Mutating an antibody Fv against a DNA polymerase beta-like domain

The target was a DNA polymerase beta-like N-terminal domain-containing protein from a Candidatus Staskawiczbacteria bacterium: MLNKKIVKILYGIEELLKIKGVPFKPSAYHKAALSLENLEQDVSFIYEKDGLKGLEKISGVGKSIAKKIEEYMKKGRINYYEN

The starting Fv, with its heavy chain (HC) and light chain (LC) each numbered sequentially, was: VH: QVQLVQSGAEVKKPGSSVKVSCKASGGTFGDGAISWVRQAPGQGLEWMGWIIPELRTTNYAQKFQGRVIITADESSNTAYMELNSLKSEDTAVYYCAKSQVDEDDPHDFSGVGWMAIWGQGTMVTVSS VL: DIVLTQTPLSLPVSLGDQASISCRSSQSLLLINGDNLLHWYLQKPGQSPKLLIYKASKRDSGVPDRFSGSGSGTDFTLKISRVEAEDLGVYFCSQDFNTEAITFGAGTKLELK

Predicted structure:
């Protein structure tokens, strides 16, 4: 299920940001990951219907995280790195 | 073990179309990309495009934009590649390949990955 | 598009020789997470390509340890410590760093002298 793959990616980014010592952002990724874990709707369906605005309605998913979800769905990879 | 089984060889006239099938046997496609790669006689490998059915996303190599259509039917575990407006230079073996990602890497942000499983290939000959 | 340049294009060997194949990329294949998105395939005569090495250095399941991959960024090497008859064929490098334009090297034919 696509939601589980995105959840794994968000937790992975949280871990990388913690290792780098970045403040505040790790908790945002953690919250977004938890919200997606509990989501019964497929995130691709939300995106198809309402685009980025639809994704941003998910608790913990702001503009930045919504754009990363979009990147994954369009390119099959998130090339994210802090710094 | 999953195997990719492709449809049989085809002989086509210039200007026609071909549609090659790629069926997963012994399991499902699973997650990840299904790519199409071709090889003209005596030549190297040329990527044509991929589909990630779970993401409902396709990407095509620029060379084939407008001529290639890649689809998948998850209910039948079958992917398809259709190439239109065939020319003699389209004579090649056409492979489907299933991508795999590193399951043990917590920082694997990829859904495309490397092409771990390949079909047997389908020879398409275009001659007038 | 990312161009992969393989050298040599033909590599004549005797069985038991060490073999070394180079793949150079027109741009870095190193992701921010530390992965190098370069992969190696072997196509034996009359067969489909088969994966040997992924992420520059990781052997696929069942690939003998005489195969090793190394390199980072733009320069990559595949080495065979002792060539066996089953190793003959064409070796291709490939990148998926750009998932919208996957490319292959031209191939290196490993053949008997």
């Amino acid at each position: 299920m696509l939601n589980k793959k995105i959840v794994k990616i968000l937790y992975g980014i949280e871990e990388l940001l913690k290792i780098k010592g970045v403040p505040f952002k790790p908790s945002a990724y953690h919250k977004a990951a938890l919200s997606l874990e509990n989501l019964e709707q497929d995130v691709s369906f939300i995106y198809e219907k309402d685009g980025l605005k639809g994704l941003e309605k998910i608790s913990g998913v702001g503009k930045s995280i919504a754009k990363k979800i979009e990147e994954y769905m369009k390119k099959g990879r998130i090339n994210y790195y802090e710094n | 073990q999953v195997q990719l089984v492709q449809s049989g060889a085809e002989v086509k006239k210039p200007g026609s179309s071909v549609k090659v099938s790629c069926k997963a046997s012994g399991g499902t496609f699973g997650d990840g990309a299904i790519s199409w790669v071709r090889q003209a006689p005596g030549q190297g490998l040329e990527w044509m495009g991929w589909i990630i059915p779970e993401l409902r996303t396709t990407n095509y190599a620029q060379k084939f934009q407008g001529r290639v259509i890649i689809t998948a039917d998850e209910s039948s575990n079958t992917a398809y590649m259709e190439l239109n407006s065939l020319k003699s230079e389209d004579t090649a073996v056409y492979y489907c390949a299933k991508s795999q990602v590193d399951e043990d890497d917590p920082h694997d942000f990829s859904g495309v990955g490397w092409m771990a499983i390949w079909g047997q290939g389908t020879m398409v000959t275009v001659s007038s | 598009d990312i161009v992969l340049t393989q050298t040599p294009l033909s590599l004549p060997v005797s069985l038991g020789d060490q073999a070394s194949i180079s793949c150079r990329s027109s741009q870095s294949l190193l992701l921010i997470n530390g992965d190098n998105l370069l992969h190696w395939y072997l196509q034996k005569p009359g067969q489909s390509p088969k994966l040997l090495i992924y992420k520059a250095s990781k052997r696929d399941s069942g690939v003998p340890d005489r195969f090793s991959g190394s390199g980072s960024g733009t320069d990559f090497t595949l080495k065979i410590s002792r060539v066996e008859a089953e190793d003959l064929g064409v070796y291709f490098c490939s990148q998926d760093f750009n998932t919208e334009a996957i490319t292959f090297g031209a191939g290196t034919k490993l053949e008997l002298k």

All structures here were predicted, and all outcomes came from comparing computed interface scores, not from measurement.

Trial 1, HC T57Q+P106Y, was far inferior to the starting design by the score. In CDR-H2, T57 had hydrogen-bonded to the backbone of target M73 and rested against K74, while P106 in CDR-H3 only grazed target K8 and G12. The variant could not be placed reliably, so the effects of the two larger side chains were unknown.

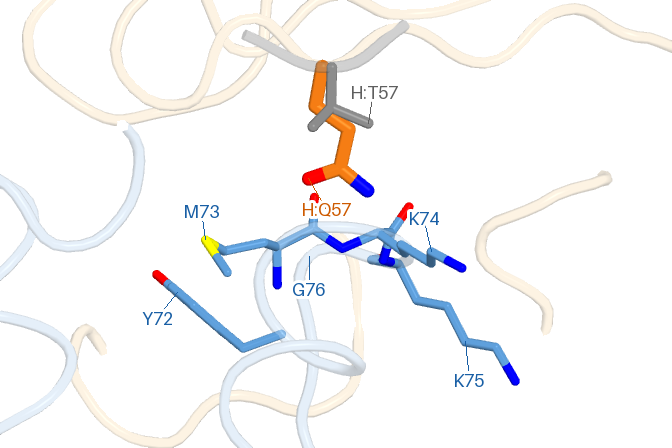
HC T57Q overlaid on the earlier pose near target M73 and K74, with the old side chain gray, the new one orange and target residues blue. Here and below, any dashes link polar atoms that lie close in one sampled model; a bond that most other predictions lack is treated as absent in the text.

Trial 2 introduced HC I52D+F109L and was predicted to be strongly deleterious. F109 had lain across target I9, G12 and L16, a nonpolar helical patch where glycine leaves room for a ring, and I52 had brushed target G76. No dependable pose emerged. Losing the ring or adding a charge near the target backbone could each have hurt.

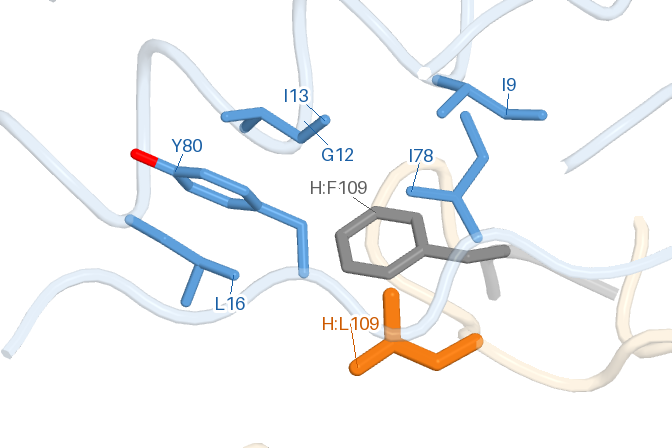
HC F109L overlaid on the earlier pose, beside target I9, G12 and L16.

In trial 3, HC D31S+LC F97H scored as inferior. D31 in CDR-H1 had formed a salt bridge with target K5, which neutral serine cannot do, whereas F97 in CDR-L3 had hardly reached target R77. The lost charge pair was a plausible cause, but the variant's placement was uncertain.

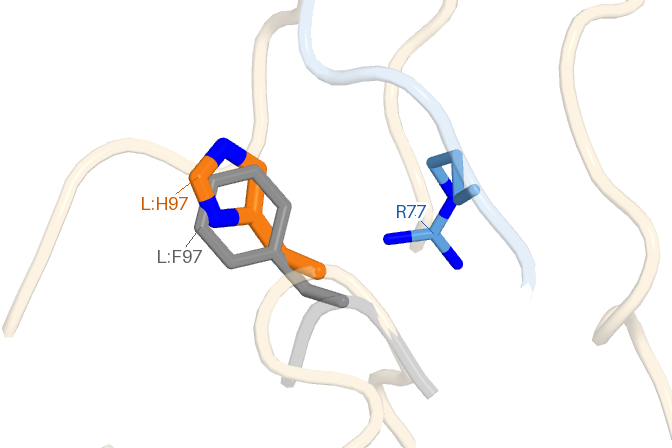
LC F97H beside target R77.

Trial 4, HC H107F+G111L, was predicted to be beneficial and became the incumbent, the best design so far. In CDR-H3, F107 gave up histidine's hydrogen bond to target E15 but still lay against E15 and L16. L111 kept glycine's backbone hydrogen bond with target G76 and added side-chain contact with Y72 and G76. Elsewhere, HC E54 let go of target L2, and HC F109 of target L16. The new nonpolar surface may have outweighed those losses, though neither mutation could be credited alone.

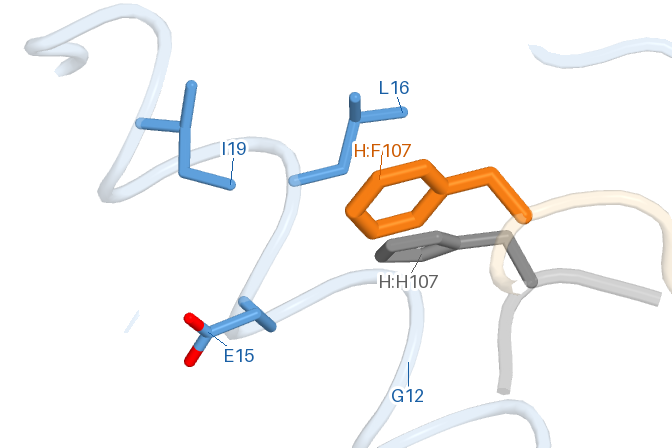
HC H107F among target G12, E15, L16 and I19.

HC E54Y+V112N, in trial 5, was far inferior to the incumbent. E54 had by then only skimmed target K5, and V112 had hydrogen-bonded to target R77 through its backbone, which asparagine could also do in principle. With no trustworthy pose, these contacts did not explain the drop.

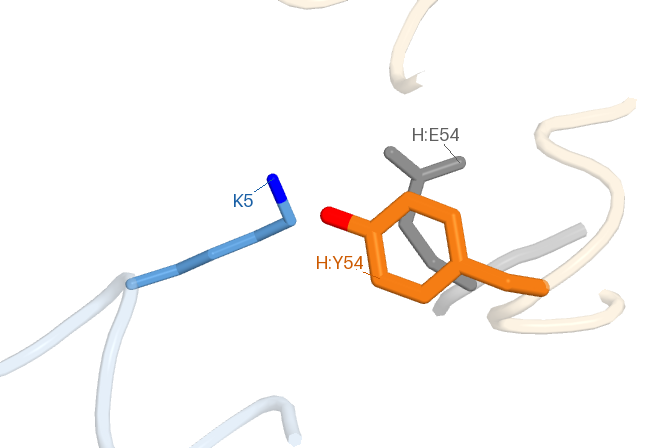
HC E54Y overlaid on the earlier pose near target K5.

Trial 6 tested HC L55I+T57I, a pair predicted to be deleterious. L55 had touched target L2 and M73, but I55, which branches closer to the backbone, reached only L2. I57 leaned on target M73 in place of K74 and lost threonine's hydrogen bond to the M73 backbone. This part of CDR-H2 seemed to need a particular shape and a polar group, beyond simple hydrophobicity.

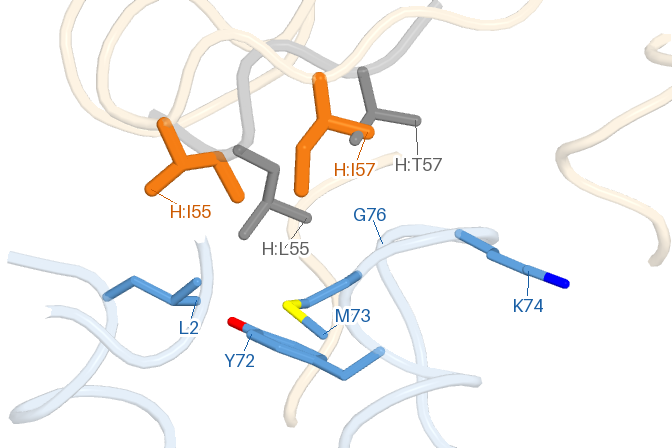
HC L55I+T57I near target L2, M73 and K74.

With HC I52R+LC T99I, trial 7 was far inferior by the score. T99 in CDR-L3 had hydrogen-bonded to the backbone of target K75 and sat against R77, and isoleucine has no hydroxyl to offer. R52 also brought a long, positive side chain toward an already basic stretch of the target. Both were possible reasons, as no convincing pose was found.

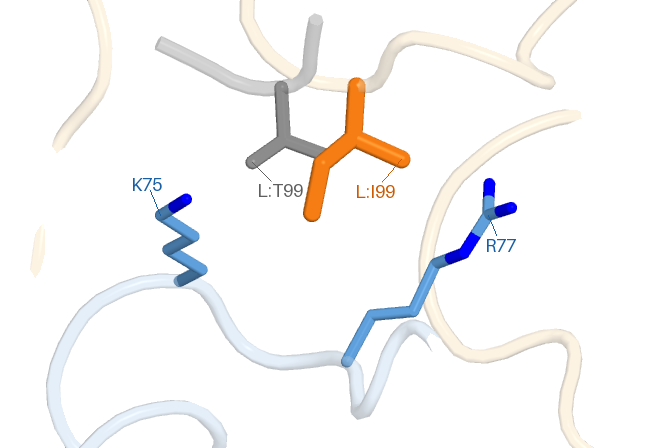
LC T99I beside target K75 and R77.

Trial 8 combined HC I52S+V101T+L111V with LC T99P and was predicted to be strongly deleterious. I52 had made only slight contact and V101 nothing consistent. Valine shortened the side chain that had met target Y72 and G76, while proline removed the T99 hydroxyl and constrained its loop. The uncertain pose left these effects inseparable.

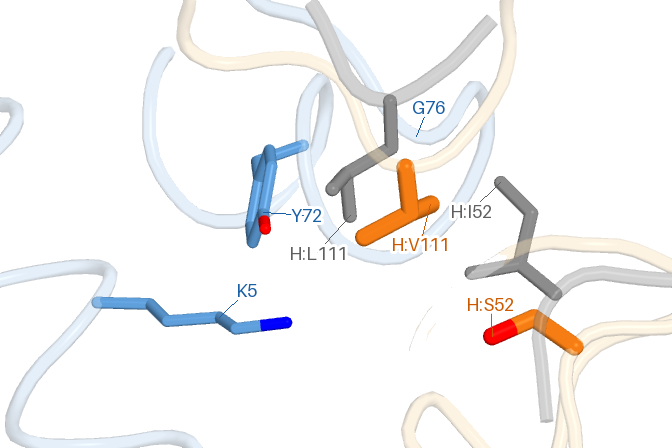
HC L111V+I52S near target K5, Y72 and G76.

Trial 9, HC L55E+LC D96Y, also came out far inferior. It placed a charge where leucine had covered target L2 and M73, and removed the acid that had paired with target R77. The complex was not modelled with confidence, but both changes appeared poorly matched to the local chemistry.

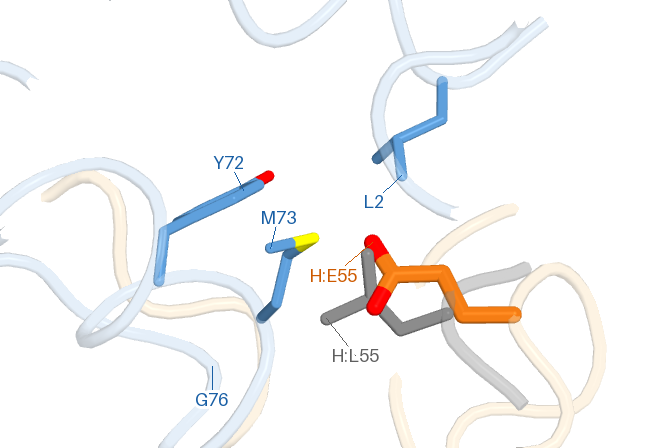
HC L55E overlaid on the earlier pose near target L2, Y72 and M73.

The prediction for trial 10, HC L111K+G113A, was strongly deleterious. Lysine put a charge where leucine had nestled against target Y72 and G76, and alanine added a methyl group where G113 had just reached target R77. Repulsion or a distorted CDR-H3 was conceivable, though no reliable pose was available to check.

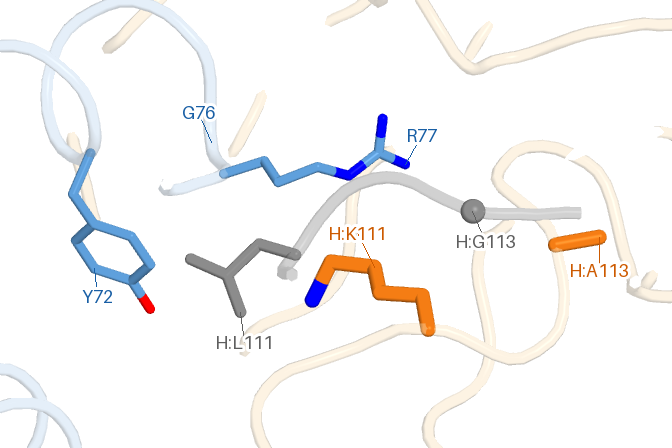
HC L111K+G113A overlaid on the earlier pose near target Y72, G76 and R77.

In trial 11, HC D31P+S110T+V112A with LC L31M was inferior by the score. P31 lost the salt bridge to target K5, and T110 stayed against target R77 without serine's hydrogen bond. The backbone bond at HC 112 moved from target R77 to G76. LC M31 and L37 gained contact with target N79 and R77 respectively, apparently too little to repay the polar losses.

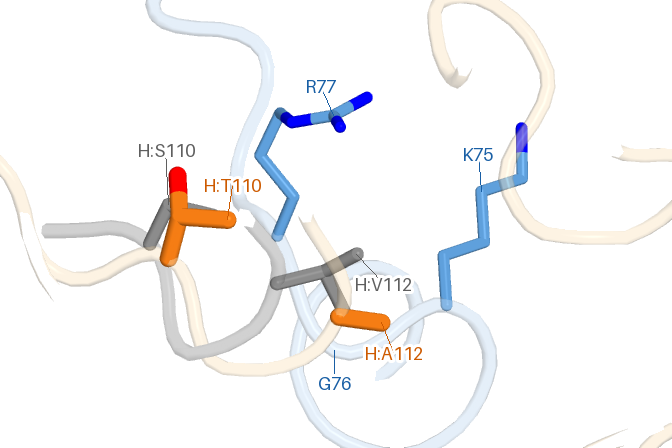
HC S110T+V112A beside target K75, G76 and R77.

Trial 12, HC L111G+LC I32F, was predicted to be deleterious. In CDR-L1, I32 had contacted only target Y81, whereas F32 spread over L16, K20, Y80 and E82. CDR-H3 also gained backbone bonds, from F109 to target I78 and from V112 to target G76. G111 kept its own backbone bond but lost leucine's contact with target Y72 and G76, which may have cost more than all these gains.

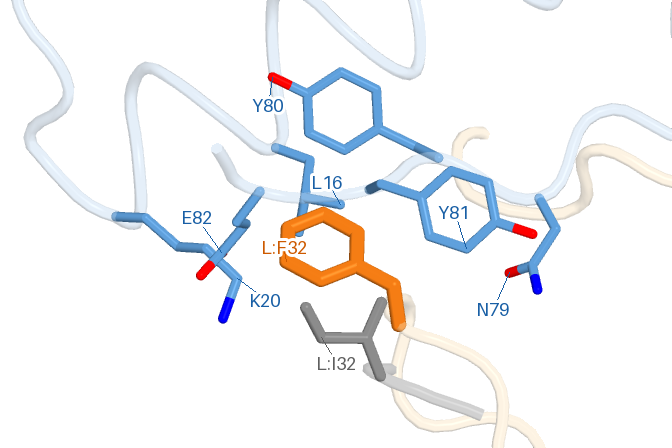
LC I32F near target L16, K20, Y80 and E82.

Trial 13, LC I32F+E100D, was far superior by the score and became the incumbent. This time F32 lay against target L16, L17, K20 and Y81, and the shorter D100 added a salt bridge to target K75. LC L31 settled against target R77 and N79, and the LC F97 backbone bonded to N79. The contrast with trial 12 suggested that the ring was not the problem there, although its share of this gain was not isolated.

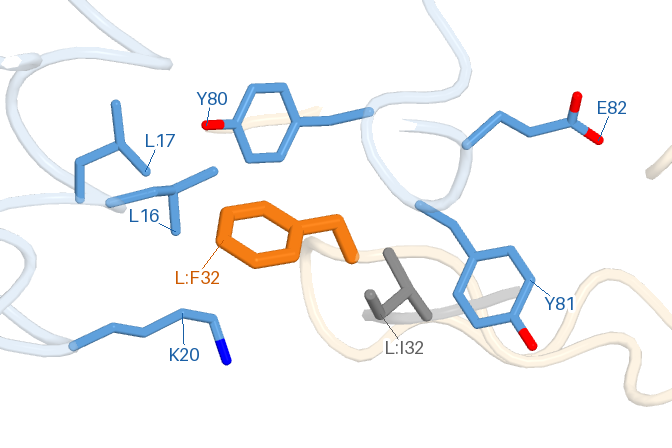
LC I32F among target L16, L17, K20 and Y81.

Trial 14 brought LC F32Y+N33L+L37V+D100E, which was predicted to be beneficial and was carried forward. Y32 left the helix around target L16 for Y80, Y81 and E82, hydrogen-bonding to E82. L33 met target Y81, where asparagine had only grazed L16, and V37 remained marginal. HC F109 joined them on Y81, and the backbones of HC F107 and F109 bonded to target Y81 and Y72 respectively. The K75 salt bridge and the LC L31 and F97 contacts with target N79 were lost, so the gain probably came from enclosing the target's tyrosines.

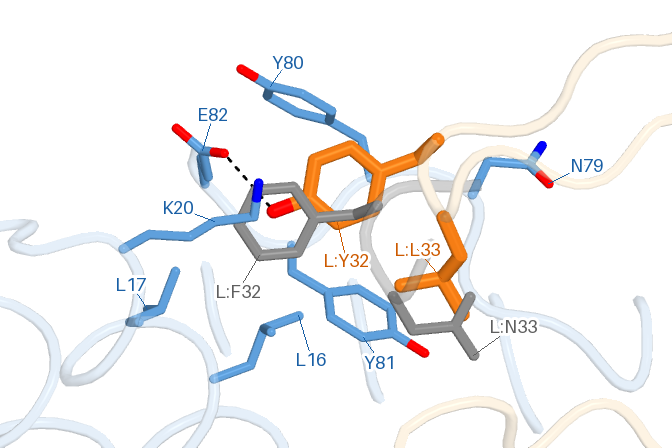
LC F32Y+N33L near target L16, Y80, Y81 and E82.

Trial 15, HC D31S+F109S+L111I with LC Y32L, was far inferior to the incumbent. S31 reduced the salt bridge with target K5 to a hydrogen bond. S109 kept target I9 and touched Y72 but lost G12 and Y81, while L32 lost target E82. LC L33 and HC F107 also released Y81. Although I111 touched more target residues than leucine had, removing two rings seemed to dismantle the cluster around Y81.

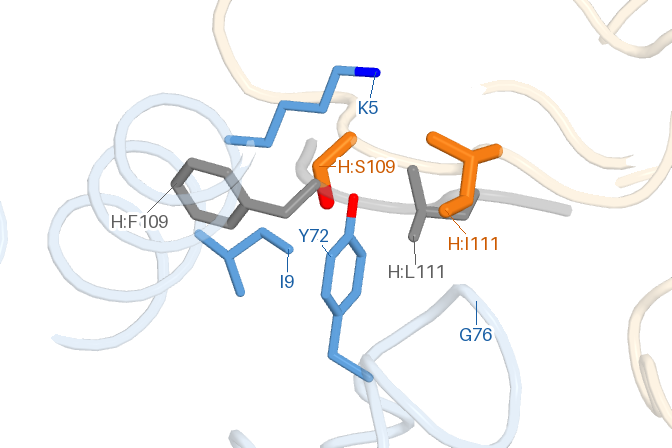
HC F109S+L111I near target K5, I9, Y72 and G76, with the old binder overlaid on the new pose.

In trial 16, HC L55D+LC T99W was predicted to be strongly deleterious. Aspartate replaced a leucine that had covered target L2, Y72 and M73, and bulky tryptophan replaced the threonine bonded to the target K75 backbone. No credible pose resulted, but the outcome agreed with earlier trials at both positions.

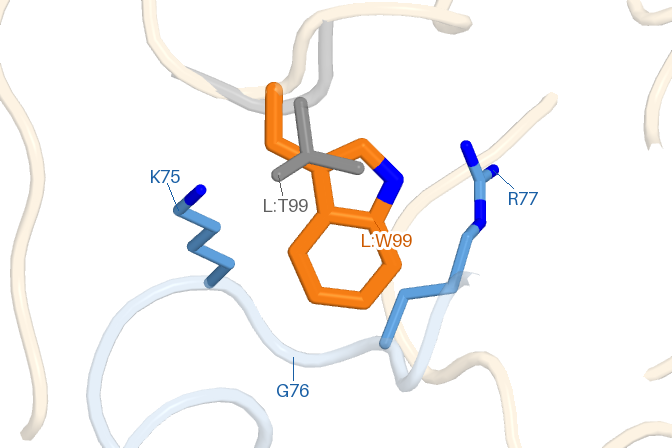
LC T99W overlaid on the earlier pose near target K75, G76 and R77.

The best design overall came from trial 14. It carried HC H107F+G111L and LC I32Y+N33L+L37V, had a confidently predicted interface, and was far superior to the start by the score: VH: QVQLVQSGAEVKKPGSSVKVSCKASGGTFGDGAISWVRQAPGQGLEWMGWIIPELRTTNYAQKFQGRVIITADESSNTAYMELNSLKSEDTAVYYCAKSQVDEDDPFDFSLVGWMAIWGQGTMVTVSS VL: DIVLTQTPLSLPVSLGDQASISCRSSQSLLLYLGDNVLHWYLQKPGQSPKLLIYKASKRDSGVPDRFSGSGSGTDFTLKISRVEAEDLGVYFCSQDFNTEAITFGAGTKLELK

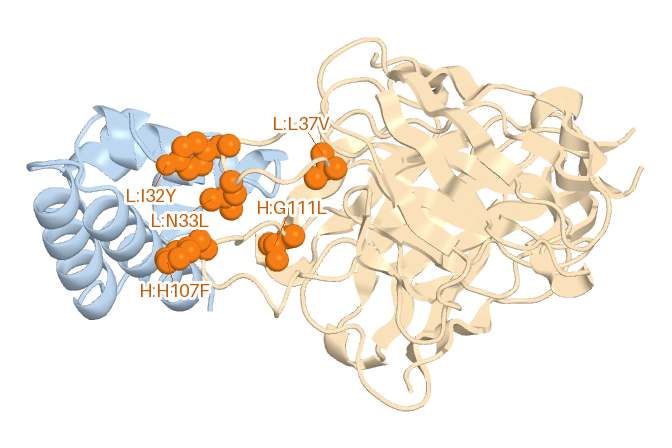
The final complex, with the target pale blue, the binder pale orange and side chains that differ from the start as orange spheres.

For this target, the predictions favored aromatic rings at HC 107 and 109 over the helix from target I9 to I19, and leucines at HC 55 and 111 around target Y72. At LC 32 they favored an aromatic residue, with tyrosine and a neighboring L33 covering target Y80 to E82. The target stretch from M73 to R77 called for precise polar partners: HC T57, N59 and S110, LC T99, and the backbone of HC 111 and 112. Acids at HC 31 and LC 96 matched target K5 and R77.

The predictions disfavored charges at HC 55 or 111, smaller side chains at HC 109 or 111, and loss of those acids or hydroxyls. Every variant that replaced HC I52 also fared badly, despite its slight contact. Since mutations always came in groups, these preferences remained inferences.